The target is the bacterial toxin HigB-1.

Target sequence: MIQSFADKDSRAFFEGKRVRRLERVAGPLVRKLTQLDEADELRDLASVPGNRLERLHTGEYSIRVNQQMRIVFRWTDEGPSHVKVEDYH

Starting minibinder sequence: MSVVEEVKRFLKNYREYLSEEDFEDMQGMLEYIMNIKSEHMRNLNIYHFSKYMDKYRKKFPEVPSQ

Predicted complex (target, then binder):
């Protein structure tokens, strides 16, 4: 279960609010957030090839939303935390 | 259940207005949504489905809704 968000837009989208910068990716994003929220361990995410689970140099992890957007998060014993949706750039 | 039938009917009635990518994506989402464990996440997915369908219904009001 997602424990926390790193930015207001990601939290607002998860809460069902309209977020303009995320509207174009809303479908794929809600599916990926669902996978993240229901994951019990990192291998649940890694087993989905389209996620392209990566560990970043910051120690955070990322999964792919589309060609331009990813979800970045910390993995804790309680689940994913500090979740944020961002451009790959 | 009625949401599942509504989506199936939408896909049938609007098939010629949907790109192949959108059609396949929505079909895959139909089975996926019923397997979501979290009620919140399931409701959020349904909400986005409904918004997507409503966009097409407004754009092509001549298409039968049933």
């Amino acid at each position: 279960m997602i424990q926390s968000f790193a930015d207001k837009d990601s939290r607002a989208f998860f809460e069902g609010k309209r977020v303009r910068r995320l509207e174009r990716v809303a479908g794929p994003l809600v599916r990926k957030l669902t996978q993240l929220d229901e994951a019990d361990e990192l291998r649940d995410l890694a087993s989905v090839p389209g996620n392209r689970l990566e560990r970043l140099h910051t120690g955070e992890y990322s999964i792919r939303v589309n060609q331009q957007m990813r979800i970045v998060f910390r993995w804790t014993d309680e689940g994913p935390s500090h979740v944020k949706v961002e451009d790959y750039h | 259940m009625s949401v599942v039938e509504e989506v199936k009917r939408f896909l049938k009635n609007y098939r010629e207005y949907l790109s192949e990518e959108d059609f396949e994506d929505m079909q895959g989402m139909l089975e996926y949504i019923m397997n979501i464990k979290s009620e919140h996440m399931r409701n959020l997915n349904i909400y986005h489905f409904s918004k997507y369908m409503d966009k097409y219904r407004k754009k092509f009001p001549e298409v039968p809704s049933q």

All structures, and all gains, losses and neutral effects reported here, are computed rather than measured.

Given alanine in place of the binder's Lys37 and arginine in place of its Asn45, the model expects diminished binding. Lys37 meets target Glu38, and Asn45 hydrogen-bonds to target Thr34. The variant cannot be placed reliably, but arginine may be too long for the space beside Thr34.

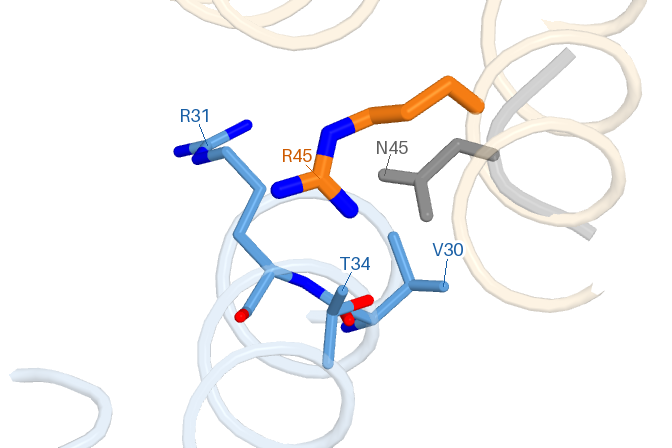
Arginine in place of Asn45, overlaid on the earlier pose near target Val30 and Thr34 (old side chain gray, new orange, target blue). Here and below, any dashes link polar atoms that lie close in one sampled model; the text follows the consensus of the predictions, so the two can differ.

Predicted affinity with alanine in place of Lys37 and phenylalanine in place of His48 is reduced. His48 rests against target Phe13 and Val30, and no dependable pose shows what phenylalanine does there. The alanine is common to both variants so far, although neither isolates it.

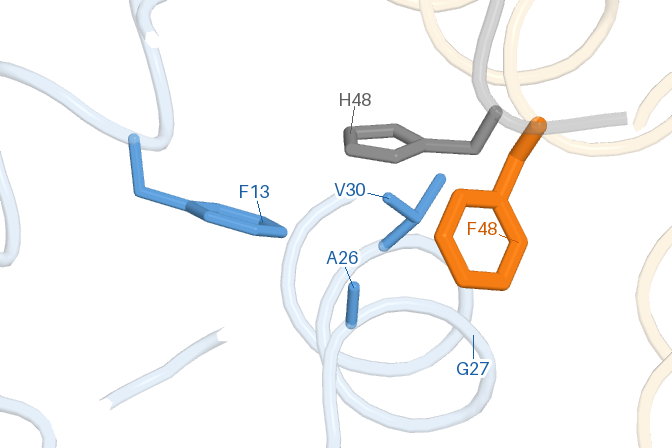
Phenylalanine in place of His48, near target Phe13 and Val30.

Putting phenylalanine in place of Ser38 and arginine in place of Leu44 should make binding weaker. The Ser38 backbone bonds to target Glu38, while Leu44 covers target Phe14 and Val30. The new arrangement is uncertain, but burying a charge on that hydrophobic patch would probably be costly.

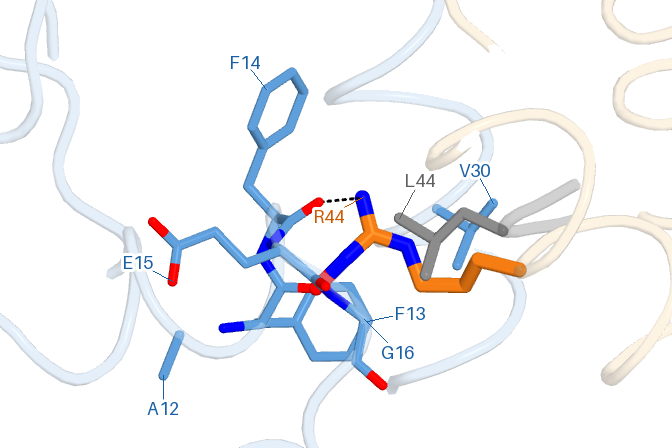
Arginine in place of Leu44, near target Phe13, Phe14 and Val30.

With phenylalanine in place of Tyr32, threonine in place of Ile36 and arginine in place of His40, the binder is predicted to bind better. Whereas Tyr32 lies against target Thr34 alone, Phe32 also reaches Arg31, Gln35 and Glu38. Thr36 hydrogen-bonds to target Glu38, which loses its bonds to the binder's loop backbone, and Arg40 preserves the bond to the backbone of target Phe14. Broader ring packing and the threonine hydroxyl may both contribute. This variant becomes the incumbent, the design on which further mutations are made.

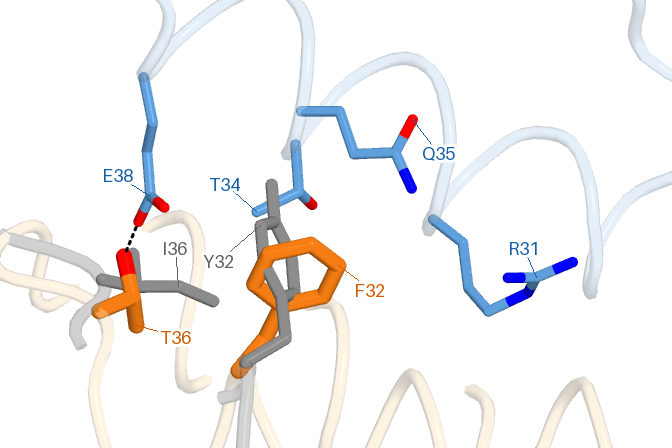
Phenylalanine and threonine in place of Tyr32 and Ile36, overlaid near target Thr34 and Glu38.

With methionine in place of Arg40, valine in place of Met41 and phenylalanine in place of Leu44, modelled binding deteriorates sharply. The original trio on helix 3 covers target Phe14, Val30 and Thr34. No reliable pose emerges; reshaping all three side chains may spoil their joint fit.

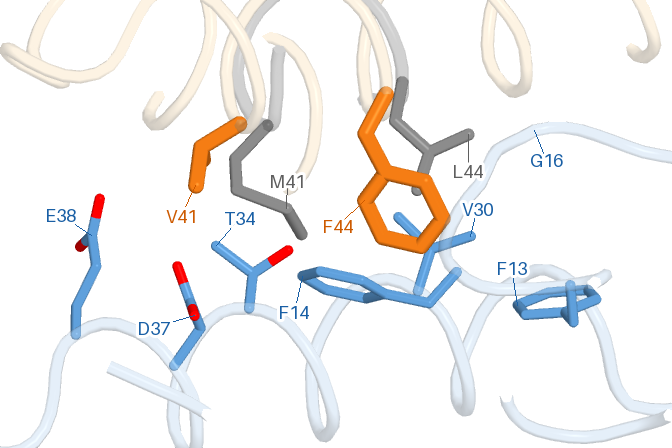
Valine and phenylalanine in place of Met41 and Leu44, near target Phe14 and Val30.

The variant with histidine in place of Glu24, aspartate in place of Phe32 and alanine in place of Asn45 seems, in the model, to bind far less strongly than the incumbent. Glu24 only grazes target Arg31. Although the new geometry is unresolved, losing the Phe32 ring and the Asn45 bond to target Thr34 probably matters more.

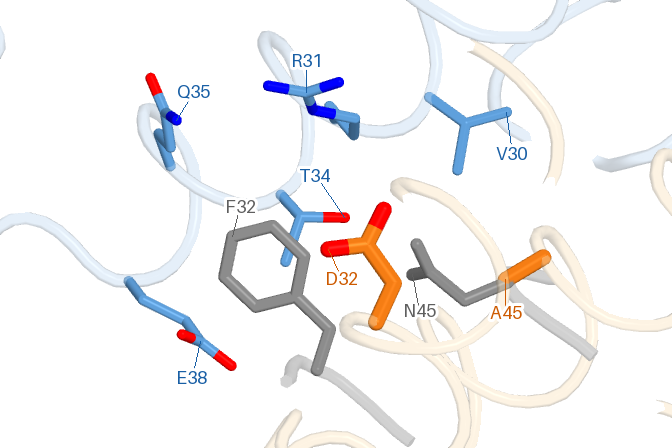
Aspartate and alanine in place of Phe32 and Asn45, near target Arg31 and Thr34.

Given glutamine in place of Phe32 and threonine in place of Asn45, the model expects diminished binding. Gln32 hydrogen-bonds to target Thr34 and the Val30 backbone but no longer reaches Gln35 or Glu38. Thr45 touches target Val30 and lacks asparagine's bond to Thr34. The new hydrogen bonds apparently do not repay these losses.

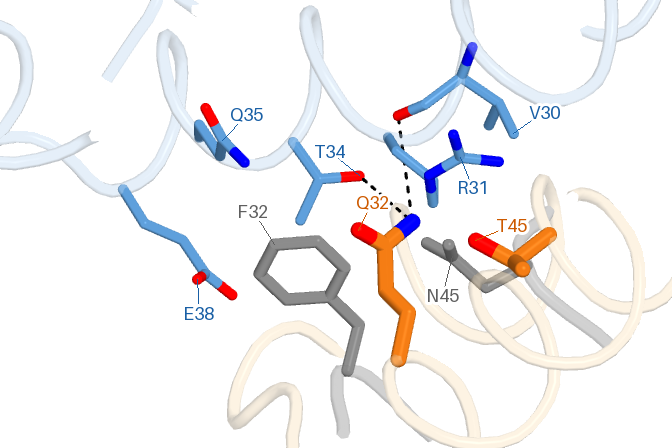
Glutamine and threonine in place of Phe32 and Asn45, near target Val30 and Thr34.

Computed affinity with leucine in place of Met41 and methionine in place of Tyr52 is greatly reduced. Met41 sits against target Phe14 and Thr34, and Tyr52 against target Gly27. Branched leucine may fit less readily than flexible methionine, but the pose is uncertain and either mutation could be responsible.

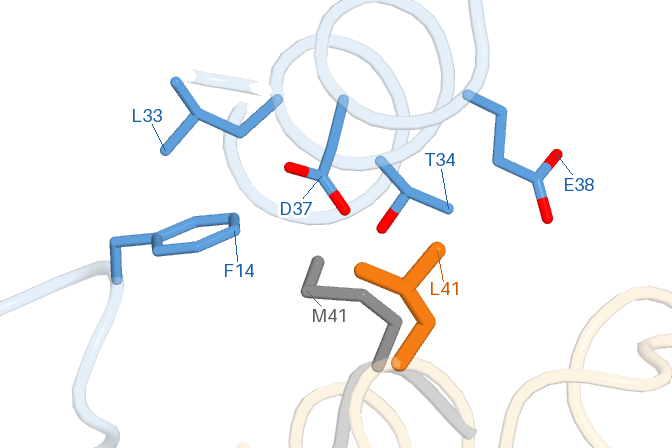
Leucine in place of Met41, near target Phe14, Leu33 and Thr34.

Putting phenylalanine in place of Val7 and histidine in place of Arg40 is expected to make binding much tighter. Position 7, on helix 1, makes no lasting target contact before or after. The restored His40, like arginine, lies against target Phe14 and bonds to its backbone. Elsewhere, binder Asp25, Met29 and Met41 gain contacts with target Gly27, Val30 and Asp37, respectively. This suggests better overall seating, though contacts at the mutated positions do not explain the gain. Both mutations enter the incumbent.

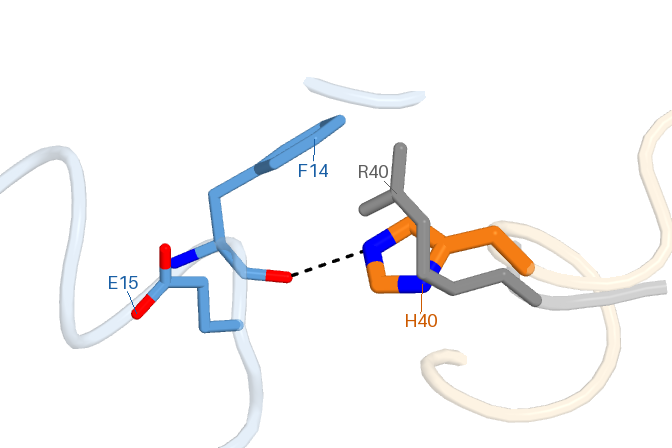
Histidine in place of Arg40, near target Phe14 and Glu15.

With phenylalanine in place of His40 and arginine in place of His48, the binder is predicted to bind far worse. No trustworthy complex results. Phenylalanine's side chain cannot hydrogen-bond to the backbone of target Phe14, and arginine would bring charge to hydrophobic target Phe13 and Val30.

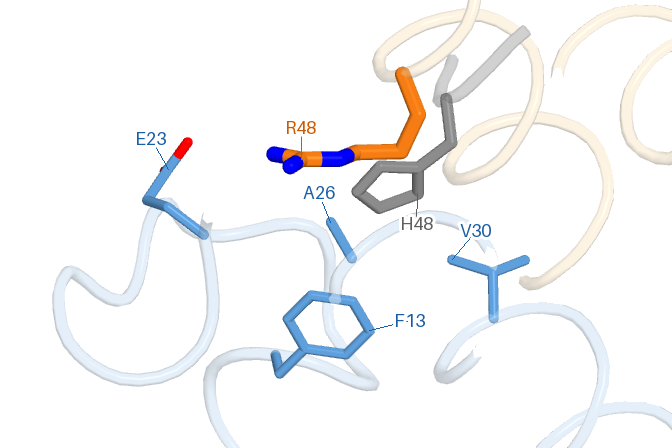
Arginine in place of His48, near target Phe13 and Val30.

With phenylalanine in place of Met29, glutamine in place of Phe32 and arginine in place of Met41, modelled binding deteriorates greatly. The three original side chains cover much of the target helix from Gly27 to Glu38. The variant's placement is unclear, but making two of them polar probably disrupts this hydrophobic layer.

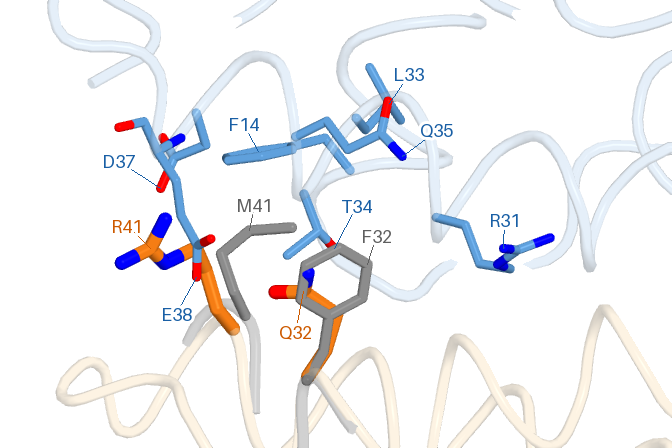
Glutamine and arginine in place of Phe32 and Met41, overlaid on the earlier pose near target Phe14 and Thr34.

The variant with phenylalanine in place of Leu44 and leucine in place of Tyr52 appears, by prediction, to bind far less strongly than the incumbent. Phe44 keeps target Phe14 and Val30 and adds Phe13 and Leu33, while Leu52 leaves target Gly27. Hydrogen bonds from Thr36 to target Glu38 and from His40 to target Phe14 disappear. The larger ring may gain its contacts by displacing other parts of the interface.

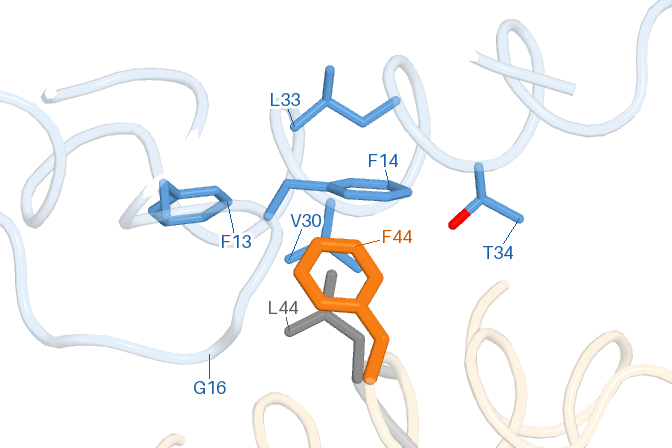
Phenylalanine in place of Leu44, near target Phe13, Phe14, Val30 and Leu33.

Given glutamine in place of Asp25 and aspartate in place of Gly28, the model expects greatly diminished binding. The salt bridge to target Arg31 moves from position 25 to 28, leaving Gln25 scarcely in contact. Binder Met29 and Leu44 both lose target Val30, suggesting that the relocated bridge comes at the expense of hydrophobic packing.

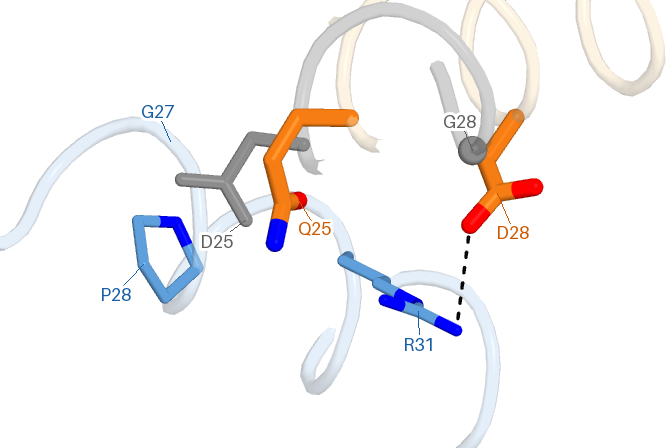
Glutamine and aspartate in place of Asp25 and Gly28, near target Pro28 and Arg31.

Predicted affinity with tryptophan in place of Phe32 and aspartate in place of Tyr52 is essentially unchanged. Trp32 retains the ring's packing and adds a hydrogen bond to the backbone of target Arg31, while the binder's Lys37 backbone regains target Glu38. Asp52, however, loses target Gly27. Gain and loss may cancel, and the incumbent stays.

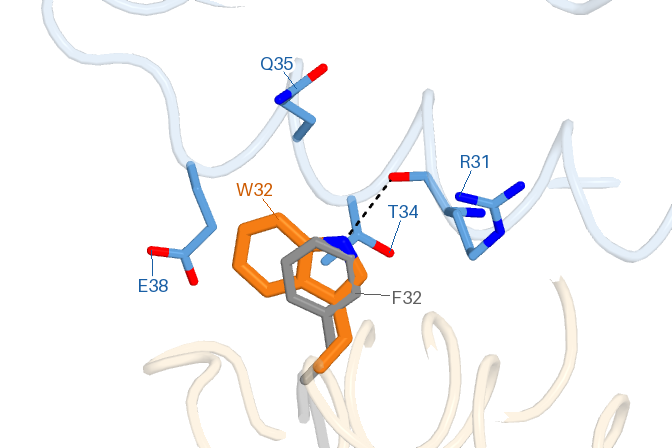
Tryptophan in place of Phe32, near target Arg31, Thr34, Gln35 and Glu38.

Putting asparagine in place of Asp25 and tryptophan in place of Phe32 is expected to make binding tighter. Asn25 exchanges the salt bridge with target Arg31 for a hydrogen bond and rests on target Pro28. The bonds from Trp32 and Lys37 appear again, now with Tyr52 retained. Tryptophan plausibly helps by combining a broad ring with a hydrogen-bond donor, although its effect is not isolated. Both mutations are carried forward.

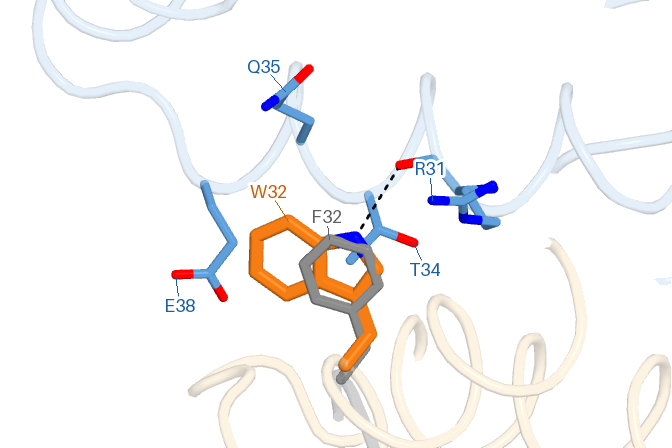
Tryptophan in place of Phe32, beside target Arg31, Thr34, Gln35 and Glu38.

With aspartate in place of Asn25 and leucine in place of Gly28, the binder is predicted to bind far worse. Asp25 restores the salt bridge to target Arg31, and Leu28 presses against the same arginine, but binder Met29 and Trp32 lose their hold on it. A side chain at position 28 may divert Arg31 from these partners.

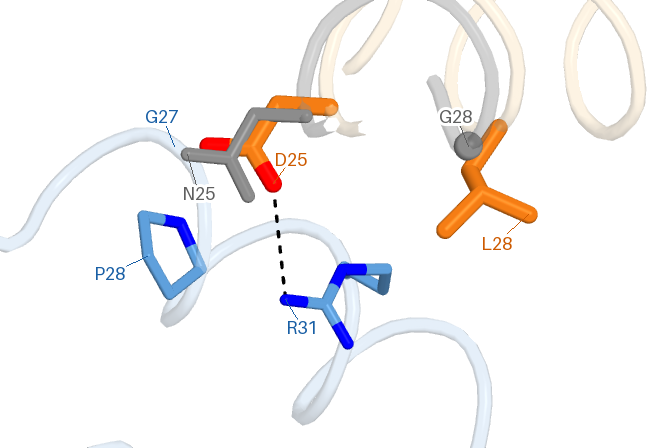
Aspartate and leucine in place of Asn25 and Gly28, near target Pro28 and Arg31.

With glutamate in place of Gly28, threonine in place of Trp32 and lysine in place of His40, computed binding deteriorates sharply. Glu28 forms a salt bridge with target Arg31, but Thr32 merely brushes target Thr34, and Lys40 touches target Phe14 without bonding to its backbone. The added charge pair seems a poor exchange for the lost ring and hydrogen bonds.

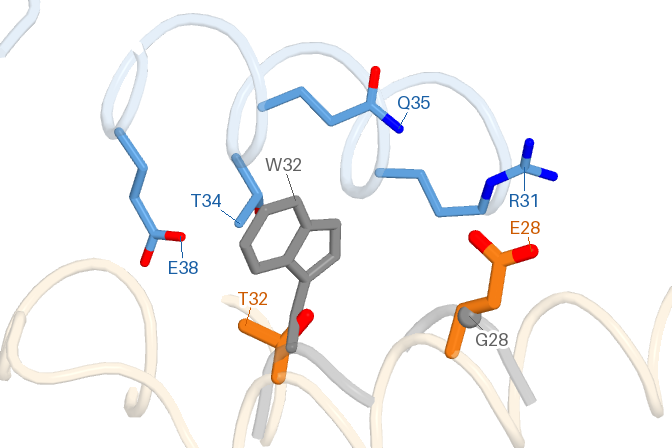
Glutamate and threonine in place of Gly28 and Trp32, near target Arg31 and Thr34.

The variant with tyrosine in place of Asn25, asparagine in place of Trp32 and isoleucine in place of Leu44 seems, in the model, to bind much less strongly than the incumbent. The mutations alter two partners of target Arg31 and one of target Phe14 and Val30. Removing the broad indole ring is a plausible cause, though no reliable structure supports this.

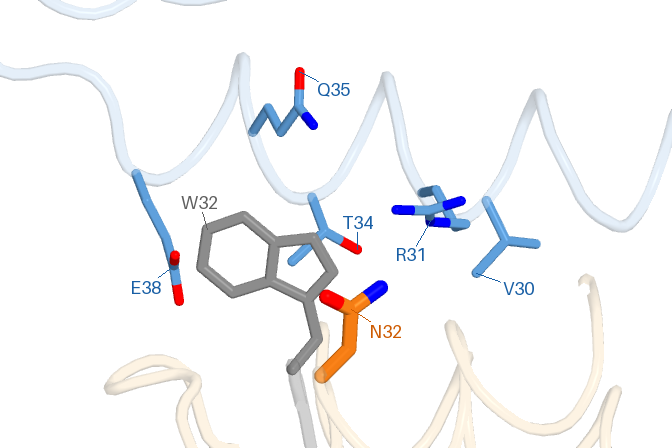
Asparagine in place of Trp32, near target Arg31, Thr34 and Glu38.

Given valine in place of Leu44 and phenylalanine in place of His48, the model expects greatly diminished binding. The original pair covers target Phe13, Phe14 and Val30, and the variant has no well-defined position. Valine may be too short for this patch, while phenylalanine lacks histidine's polar nitrogens.

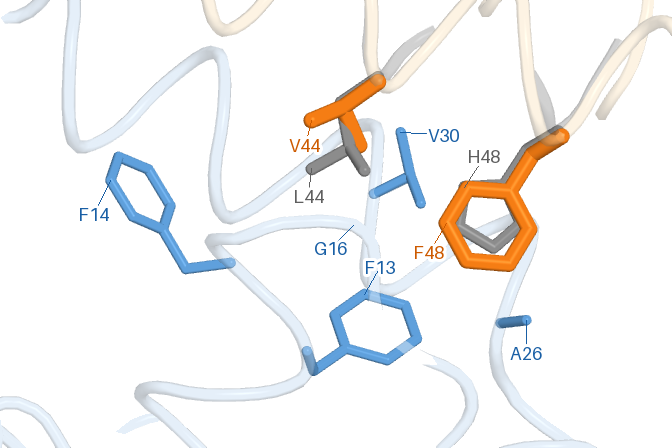
Valine and phenylalanine in place of Leu44 and His48, near target Phe13, Phe14 and Val30.

The best design carries phenylalanine in place of Val7, asparagine in place of Asp25, tryptophan in place of Tyr32 and threonine in place of Ile36. It is predicted to bind far better than the starting design, with a confidently modelled interface.

Final sequence: MSVVEEFKRFLKNYREYLSEEDFENMQGMLEWIMNTKSEHMRNLNIYHFSKYMDKYRKKFPEVPSQ

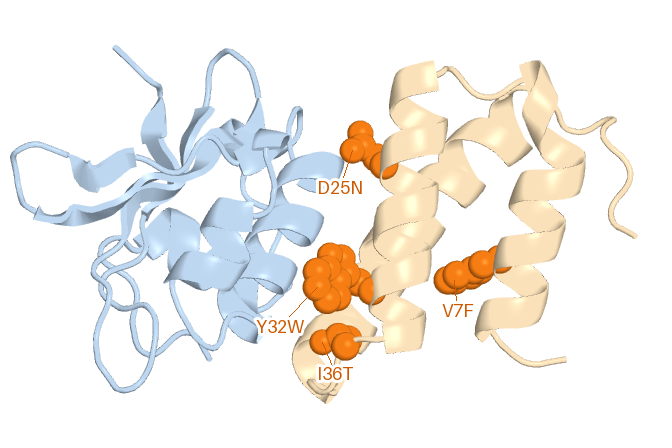
The final complex, with the target pale blue, the binder pale orange and side chains that differ from the start as orange spheres.

The predictions favor a binder that covers the target helix from Gly27 to Glu38 and the adjoining Phe13 and Phe14. On binder helix 2, they favor phenylalanine or tryptophan at position 32, with Met29 and a short polar residue at 25 also holding target Arg31. In the loop, Thr36 and the Lys37 backbone supply hydrogen bonds to target Glu38. On helix 3, flexible Met41, medium-sized Leu44 and the His48 ring cover the hydrophobic patch, His40 and Asn45 bond to the target's Phe14 backbone and Thr34, and Tyr52 covers target Gly27. Binder Phe7 accompanies a large predicted gain without steady target contact.

The predictions disfavor small or polar replacements for the ring at binder position 32, arginine at 41, 44, 45 or 48, reshaping Leu44, and replacing Gly28, even when that creates a salt bridge. Because every variant combines mutations, these preferences for individual positions remain inferences.